# Shaping a minibinder against a bacterial HMA domain

The target is a bacterial protein containing a heavy-metal-associated (HMA) domain.

Target sequence: MKSFWQRTTLVLGLVLMSVSALPAQQAYKLRVDGLACPFCAYGVEKKLNAIKGVQRIEVDIATGIVTVTMAEGATLDEATAKQAVKDAGFTLRGFEPMPATHTP

The binder is a helical miniprotein of 87 residues.

Starting sequence: NNFIKFLIRFNKSMVRFLLEILRRSRGGRRRRELLRELESMRRSLRFFEKEFREEEERGRRRGQRELEERLIFMNAHLFEIALQILD

Predicted structure:
Amino acid sequence: MKSFWQRTTLVLGLVLMSVSALPAQQAYKLRVDGLACPFCAYGVEKKLNAIKGVQRIEVDIATGIVTVTMAEGATLDEATAKQAVKDAGFTLRGFEPMPATHTP
Amino acid sequence: NNFIKFLIRFNKSMVRFLLEILRRSRGGRRRRELLRELESMRRSLRFFEKEFREEEERGRRRGQRELEERLIFMNAHLFEIALQILD
């Protein structure tokens, strides 16, 4: 029995298992005060998109919650988000990092 | 662009006018919703004015056209709000 094949298979299996632990994208929940019309998302979206590493922005006008999804390995600083929301004409009332993106 | 400047001023005046009417009217859930919406539009108009100055300064015609379109839609929406207030 050739033990070399058994050892190679085990090493390959361990390598494949470790690759499955890829880093997750960081997302942030921004509570923005004053968003009460469909036209008002434009400025918030524009200013947040200008921040380096922002990949996706979802604005919920009904709740005033803006979800910012960062590119892999990027993070969003609260002070930077606060300034961008201020530059868009609104007020940042809450800033919460979301747990690593996961479905339900 | 004189038309965009006019739209900004006109929409600002209309928001101010409708806010004044609503503040003097009797309260209710619909009144509070319209007040929030008009205040939100007022804040957005300040942003649009700043953005227009930047787009004009840099000669970016696509950015100016985008602002124009949004200001036109806002204007139409302000007339819809006015109709709701007048019954």

The site on the target runs from strand residue D33 through the G34–C37 loop into a helix bearing P38, F39, C40, Y42, G43, K46 and K47. It also includes the neighbouring D87–T91 stretch. The binder's second helix lies across the loop, the helix and that stretch, while its third helix faces target F39 and Y42.

Nothing here is measured in a lab: structures and outcomes alike come from computer prediction. Each candidate carries two substitutions in the binder and is compared with the template, the best design so far.

## F47→D/F73→L

Computed binding goes down sharply with F47→D/F73→L, and the candidate cannot be placed reliably. In the template, binder F47 rests against target Y42, G43, K47 and A88, and F73 meets target F39. Leucine keeps a hydrophobic side chain, whereas aspartate replaces a broad ring with a small charge. The latter seems the harsher change, though the pair cannot establish that. The starting design remains the template.

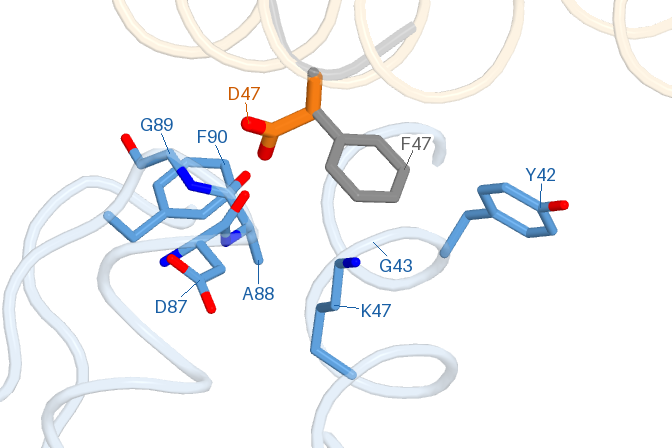
F47→D is laid onto the template's pose near target Y42, G43, K47 and A88, with the old side chain gray, the new one orange and target residues blue. In every panel, a dashed line is a polar contact in that particular model; some don't hold up in repeat predictions, and the text doesn't count them.

## R43→Q/E51→R

R43→Q/E51→R sends computed binding far down, leaving no dependable structure. Binder R43 hydrogen-bonds to the backbone of target D33 and lies against F90, contacts a shorter glutamine might not reach. Binder E51 forms salt bridges with target K46 and K47, so arginine would turn attraction into repulsion. Neither substitution is kept.

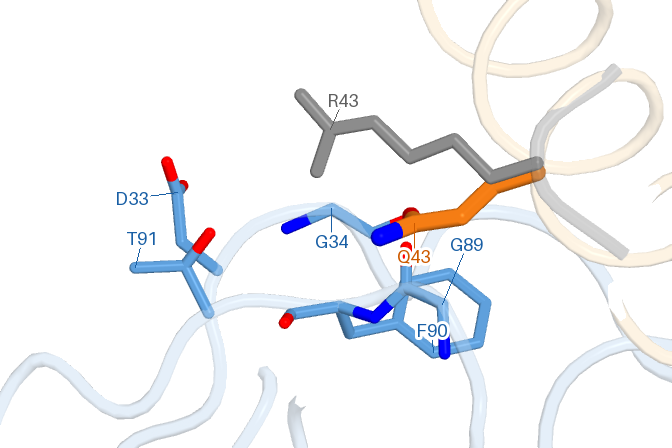
R43→Q is overlaid on the template's pose beside target D33, G89 and F90.

## G63→E/M74→L

With G63→E/M74→L, computed binding goes up by a large margin. Binder G63 has no steady target contact, and its replacement only grazes target K46. L74 touches target F39 more lightly than methionine does. Binder M41 also loses F39, and E51 no longer rests against K46.

These contacts do not explain the gain. Glutamate favors a helix more than glycine does and adds negative charge near a lysine, either of which might help. This candidate becomes the template.

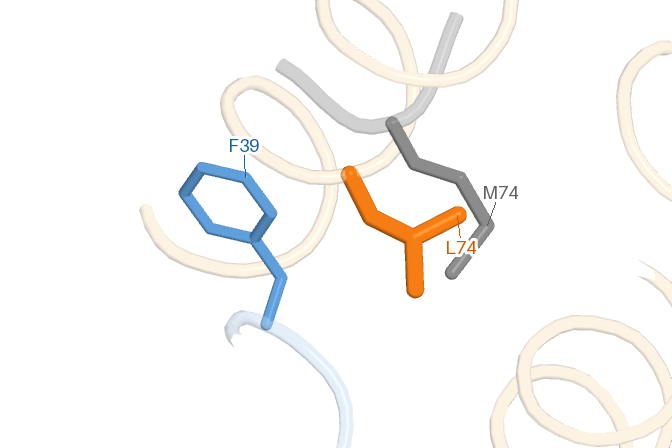
M74→L is shown beside target F39.

## E37→D/H77→D

A steep fall in computed binding follows E37→D/H77→D, and the binder's position becomes uncertain. In the new template, binder E37 only brushes target A36, C37 and P38, while H77 sits against F39. Aspartate is a poor helix former, and at position 77 it offers a charge to a nonpolar ring. Both are plausible costs, and the template stands.

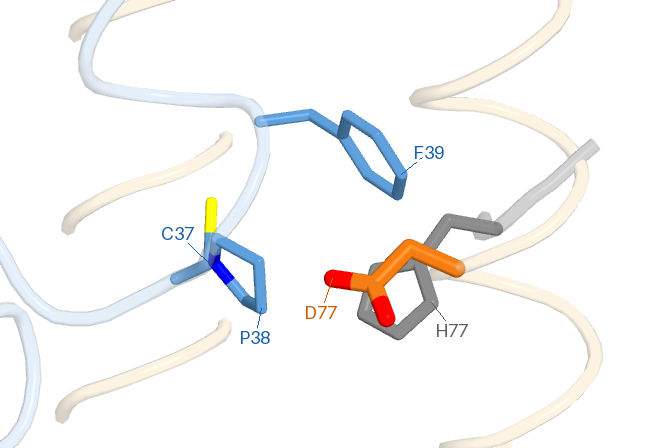
H77→D is shown with target C37, P38 and F39.

## F48→I/H77→Y

Computed binding holds about level for F48→I/H77→Y. Binder F48 leans on target Y42, which isoleucine scarcely reaches. Tyrosine at 77 extends histidine's contact with target F39 to C37 and P38. Binder S40 and S44 also gain contacts with target C40, the latter a backbone hydrogen bond, and F47 reaches target K46. Gains and losses may cancel, or both substitutions may matter little. The template is unchanged.

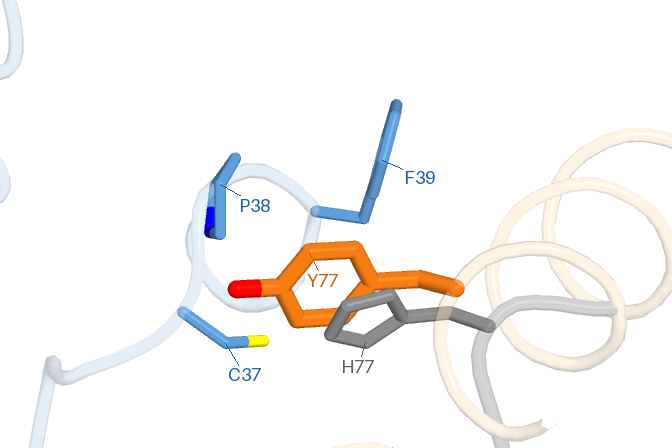
H77→Y is shown next to target C37, P38 and F39.

## E51→V/H77→L

E51→V/H77→L brings computed binding down heavily, with no trustworthy arrangement of the complex. Valine cannot make binder E51's salt bridge to target K47. Leucine could suit target F39 chemically, but lacks the flat ring that histidine and tyrosine present at position 77. Either loss could matter, and the candidate is dropped.

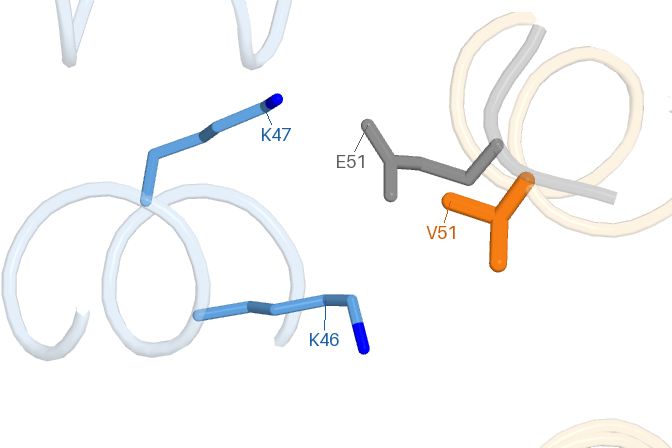
E51→V is shown near target K46 and K47.

## M41→S/E66→V

For M41→S/E66→V, computed binding goes a long way down. Binder M41 covers target C37 and C40, while the small serine hardly touches them. In the template, E66 both lies against target Y42 and hydrogen-bonds to it; valine keeps the contact but cannot make the bond. A new contact between binder H77 and target P38 evidently does not compensate, so the template stays.

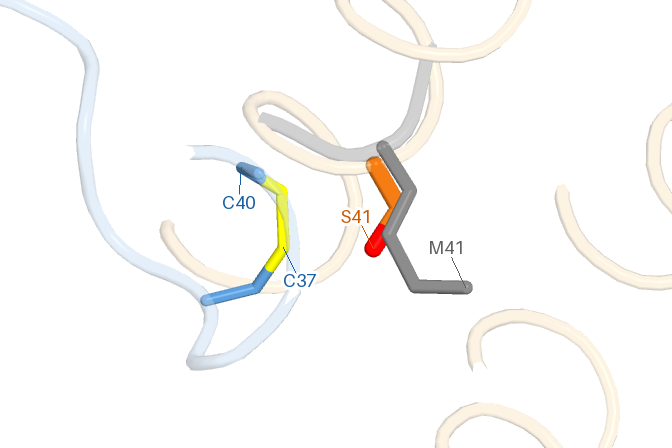
M41→S is shown facing target C37 and C40.

## L67→E/R70→M

L67→E/R70→M leaves computed binding essentially where it is. Both binder positions touch target Y42 before and after. E67 adds a salt bridge to target K46, as does binder E63, while M70 reaches target F39 and L74 settles against it. The chemistry looks suitable, with acids by a lysine and methionine by aromatic rings, yet extra contacts do not guarantee a better prediction. The pair is not carried forward.

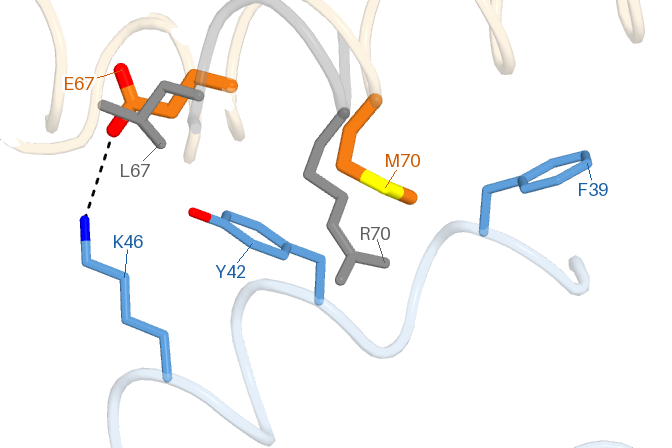
L67→E and R70→M are shown with target F39, Y42 and K46.

## R43→H/R70→V

Computed binding drops substantially on making R43→H/R70→V. Binder R43 now lies along target G89 and F90, and histidine retains only F90. Valine at 70 still meets target Y42, but binder E66 no longer rests against that ring. Since methionine at 70 is tolerated alongside L67→E, length may matter more there than charge, although the change at 43 could account for the drop. The template is retained.

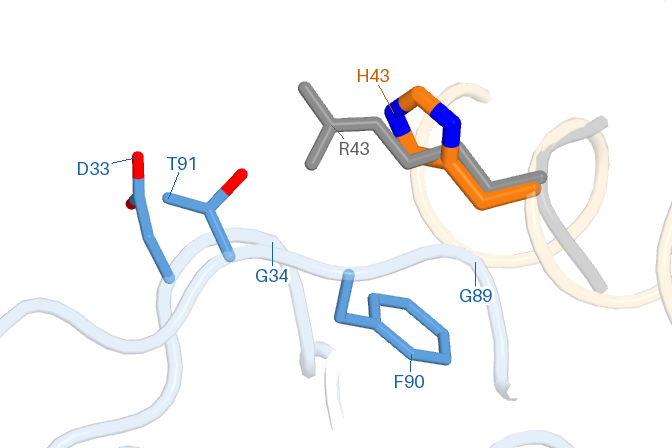
R43→H is shown beside target D33, G89 and F90.

## E37→P/F47→L

E37→P/F47→L takes computed binding down severely, and no reliable complex emerges. Proline lacks the backbone hydrogen a helix needs and may distort the binder beside target A36–P38. Leucine at 47 is hydrophobic, but may cover less of the surface formed by target Y42, G43, K47 and A88 than phenylalanine does. Both substitutions are discarded.

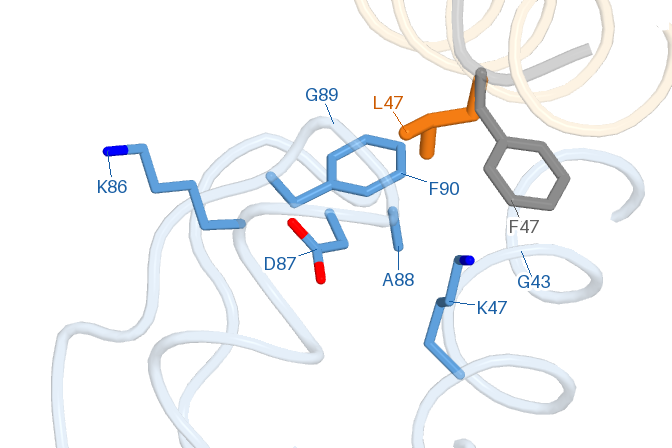
F47→L is superimposed on the template's pose near target G43, K47 and A88.

## S40→W/H77→R

With S40→W/H77→R, computed binding goes down greatly and the binding geometry is unresolved. Binder S40 nestles against target A36 and hydrogen-bonds to the backbone of G34 and A36. Tryptophan probably cannot fit so close to the loop. Arginine at 77 also replaces the ring beside target F39 with a long, charged chain. The template carries on.

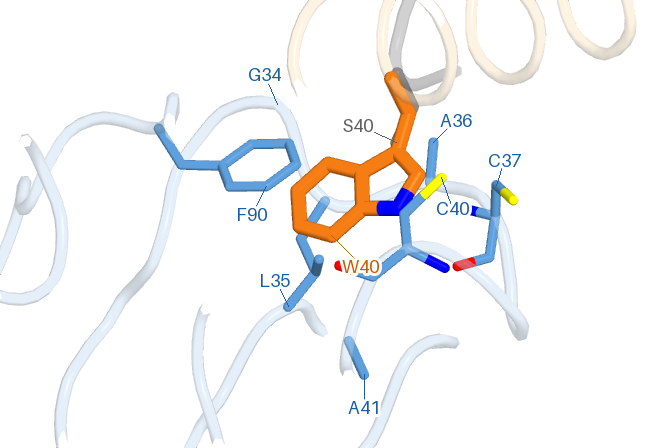
S40→W is laid onto the template's pose by target G34, A36 and C40.

## E66→F/L74→F

E66→F/L74→F makes computed binding go down plainly. Binder F66 still touches target Y42 but loses glutamate's hydrogen bond. F74 meets target F39 more fully than leucine does, and binder E51 regains its close contact with target K46. The lost bond may outweigh the added contact, or the larger ring at 74 may be unhelpful. The candidate is set aside.

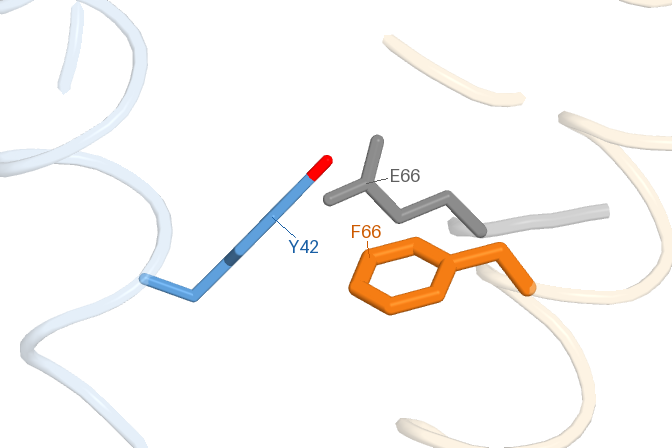
E66→F is shown against target Y42.

## S40→Q/R70→Y

A large decline in computed binding accompanies S40→Q/R70→Y, whose placement is unreliable. Glutamine can form hydrogen bonds, but is probably too long to reproduce those from binder S40 to the backbone of target G34 and A36. Tyrosine at 70 puts a rigid ring where flexible arginine lies against target Y42. Crowding is possible at either position, and the template is kept.

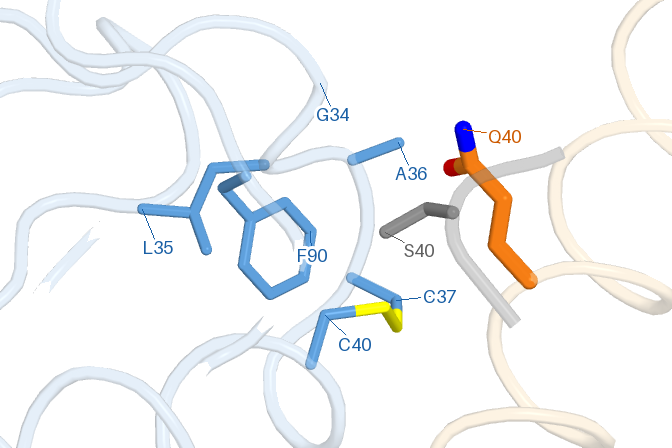
S40→Q is shown among target G34, A36, C37 and C40.

## S40→P/E51→D

Computed binding goes far down for S40→P/E51→D, again without a credible structure. Proline removes the serine hydroxyl beside target G34 and A36 and may kink the binder's second helix. Aspartate preserves the charge at 51 but shortens its reach toward target K47. With proline present, this says little about aspartate alone. Neither is adopted.

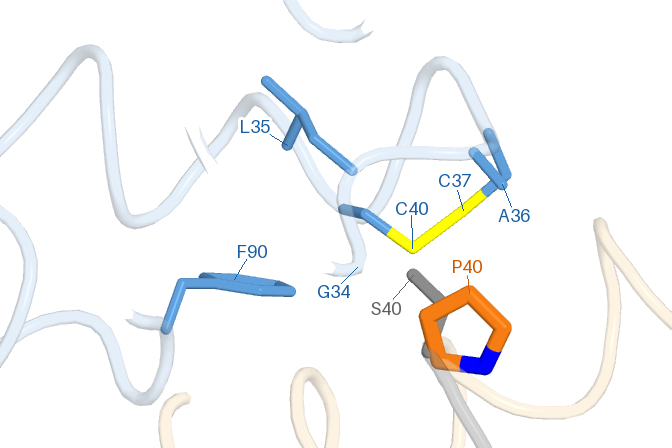
S40→P is shown beside the target's G34–C37 loop.

## E66→K/L67→Q

E66→K/L67→Q pulls computed binding down steeply. Binder E66 and L67 both rest against target Y42, whereas their replacements only skim it, and the hydrogen bond from 66 disappears. Q67 brushes target K46, and binder E63 gains a salt bridge to that lysine. The looser hold on Y42 is a likely cost, so far as the contacts show. The template remains in place.

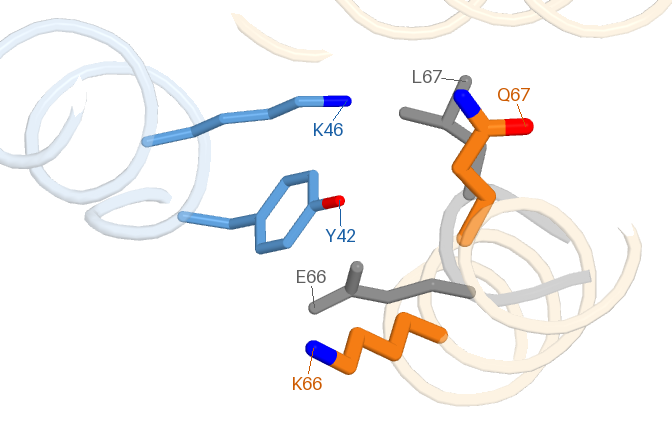
E66→K and L67→Q are shown with target Y42 and K46.

## E37→F/F48→K

After E37→F/F48→K, computed binding is far lower and the complex cannot be modelled with confidence. Phenylalanine adds bulk where binder E37 lightly touches target A36–P38. Lysine at 48 removes a hydrophobic partner for target Y42 and brings positive charge toward a lysine-bearing helix. Isoleucine's milder result there, in a different pair, fits a preference for nonpolar side chains. This pair is left behind.

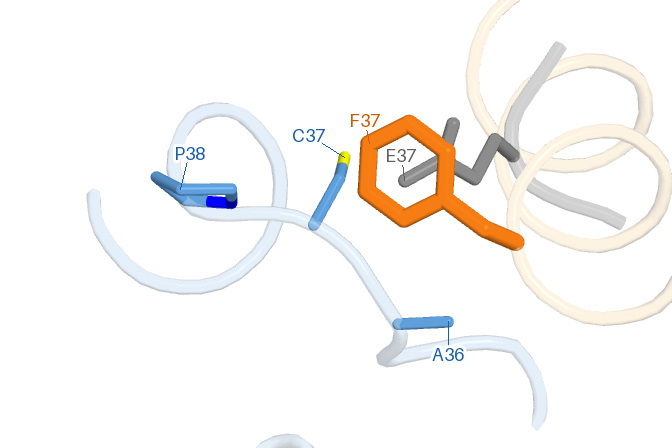
E37→F is shown near target A36, C37 and P38.

## M41→I/E51→Q

Computed binding goes down clearly with M41→I/E51→Q. Isoleucine preserves binder M41's contacts with target C37 and C40. Glutamine at 51 lies against target K46 but, being neutral, loses the salt bridge to K47. That is the more visible loss, although isoleucine's branched shape could also contribute. The template does not change.

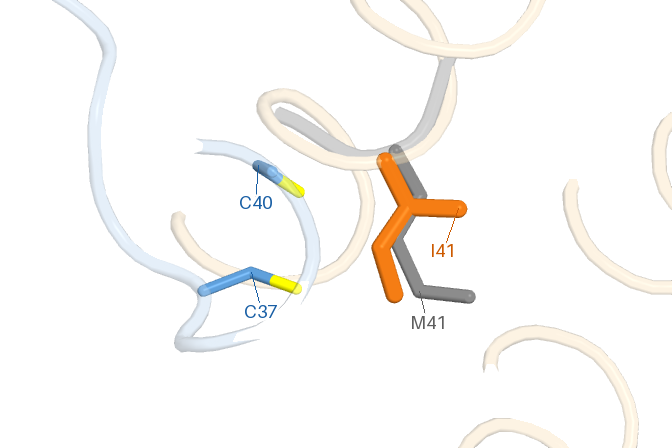
M41→I is shown against target C37 and C40.

## F73→L/H77→Y

F73→L/H77→Y makes computed binding go up clearly. Leucine at binder position 73 keeps the contact with target F39, and tyrosine at 77 again spreads from F39 to C37 and P38. Binder L74 also closes against F39, and E51 against target K46. A smaller residue at 73 may let its neighbours fit around F39 better, but neither substitution is tested alone. This candidate becomes the template.

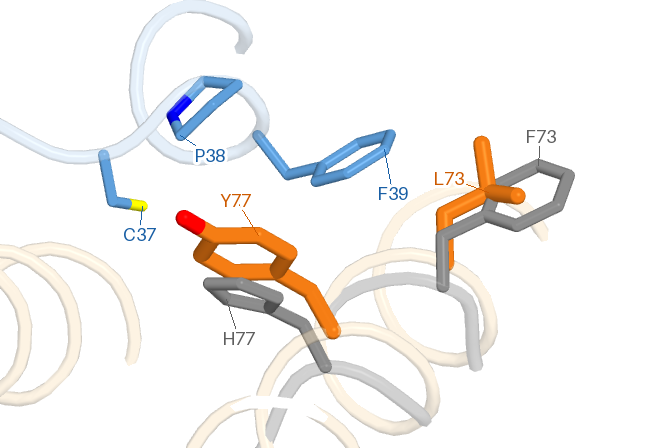
F73→L and H77→Y are shown around target C37, P38 and F39.

## The final design

The best design overall carries G63→E/F73→L/M74→L/H77→Y. Its computed binding is far above that of the starting design, and its interface is predicted with confidence.

Final sequence: NNFIKFLIRFNKSMVRFLLEILRRSRGGRRRRELLRELESMRRSLRFFEKEFREEEERGRRREQRELEERLILLNAYLFEIALQILD

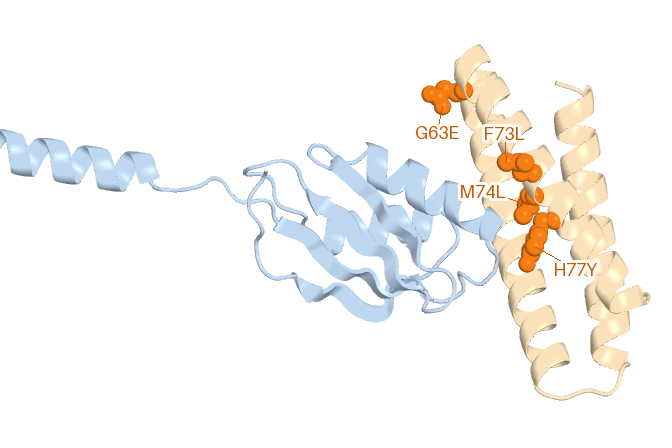
The whole final complex is shown with the target pale blue, the binder pale orange and the side chains that differ from the start as orange spheres.

## What this target wants from a binder

Because substitutions come in pairs, these preferences are inferences. On the binder's second helix, the predictions favor a small hydrogen-bonding serine at 40 against the target's G34–A36 backbone, with M41 and S44 beside the target's cysteines. They favor a long arginine at 43 along target G89 and F90, a broad phenylalanine at 47 over target Y42, G43, K47 and A88, and glutamate at 51 for target K47.

The target's two exposed rings organize most of the rest. Around Y42, the predictions favor a nonpolar residue at binder position 48, a hydrogen-bonding glutamate at 66, leucine or glutamate at 67 and a long, flexible chain at 70. Around F39, they favor leucines at 73 and 74, with a tyrosine at 77 that also reaches target C37 and P38. Glutamate at 63 arrives with the largest predicted gain, though it makes no steady contact in the final complex.

The predictions argue against bulk or proline at binder position 40, proline or an aromatic ring at 37, and a charged residue at 77. They also disfavor candidates that shrink M41, R43 or F47, or that give up the glutamate at 51 or 66.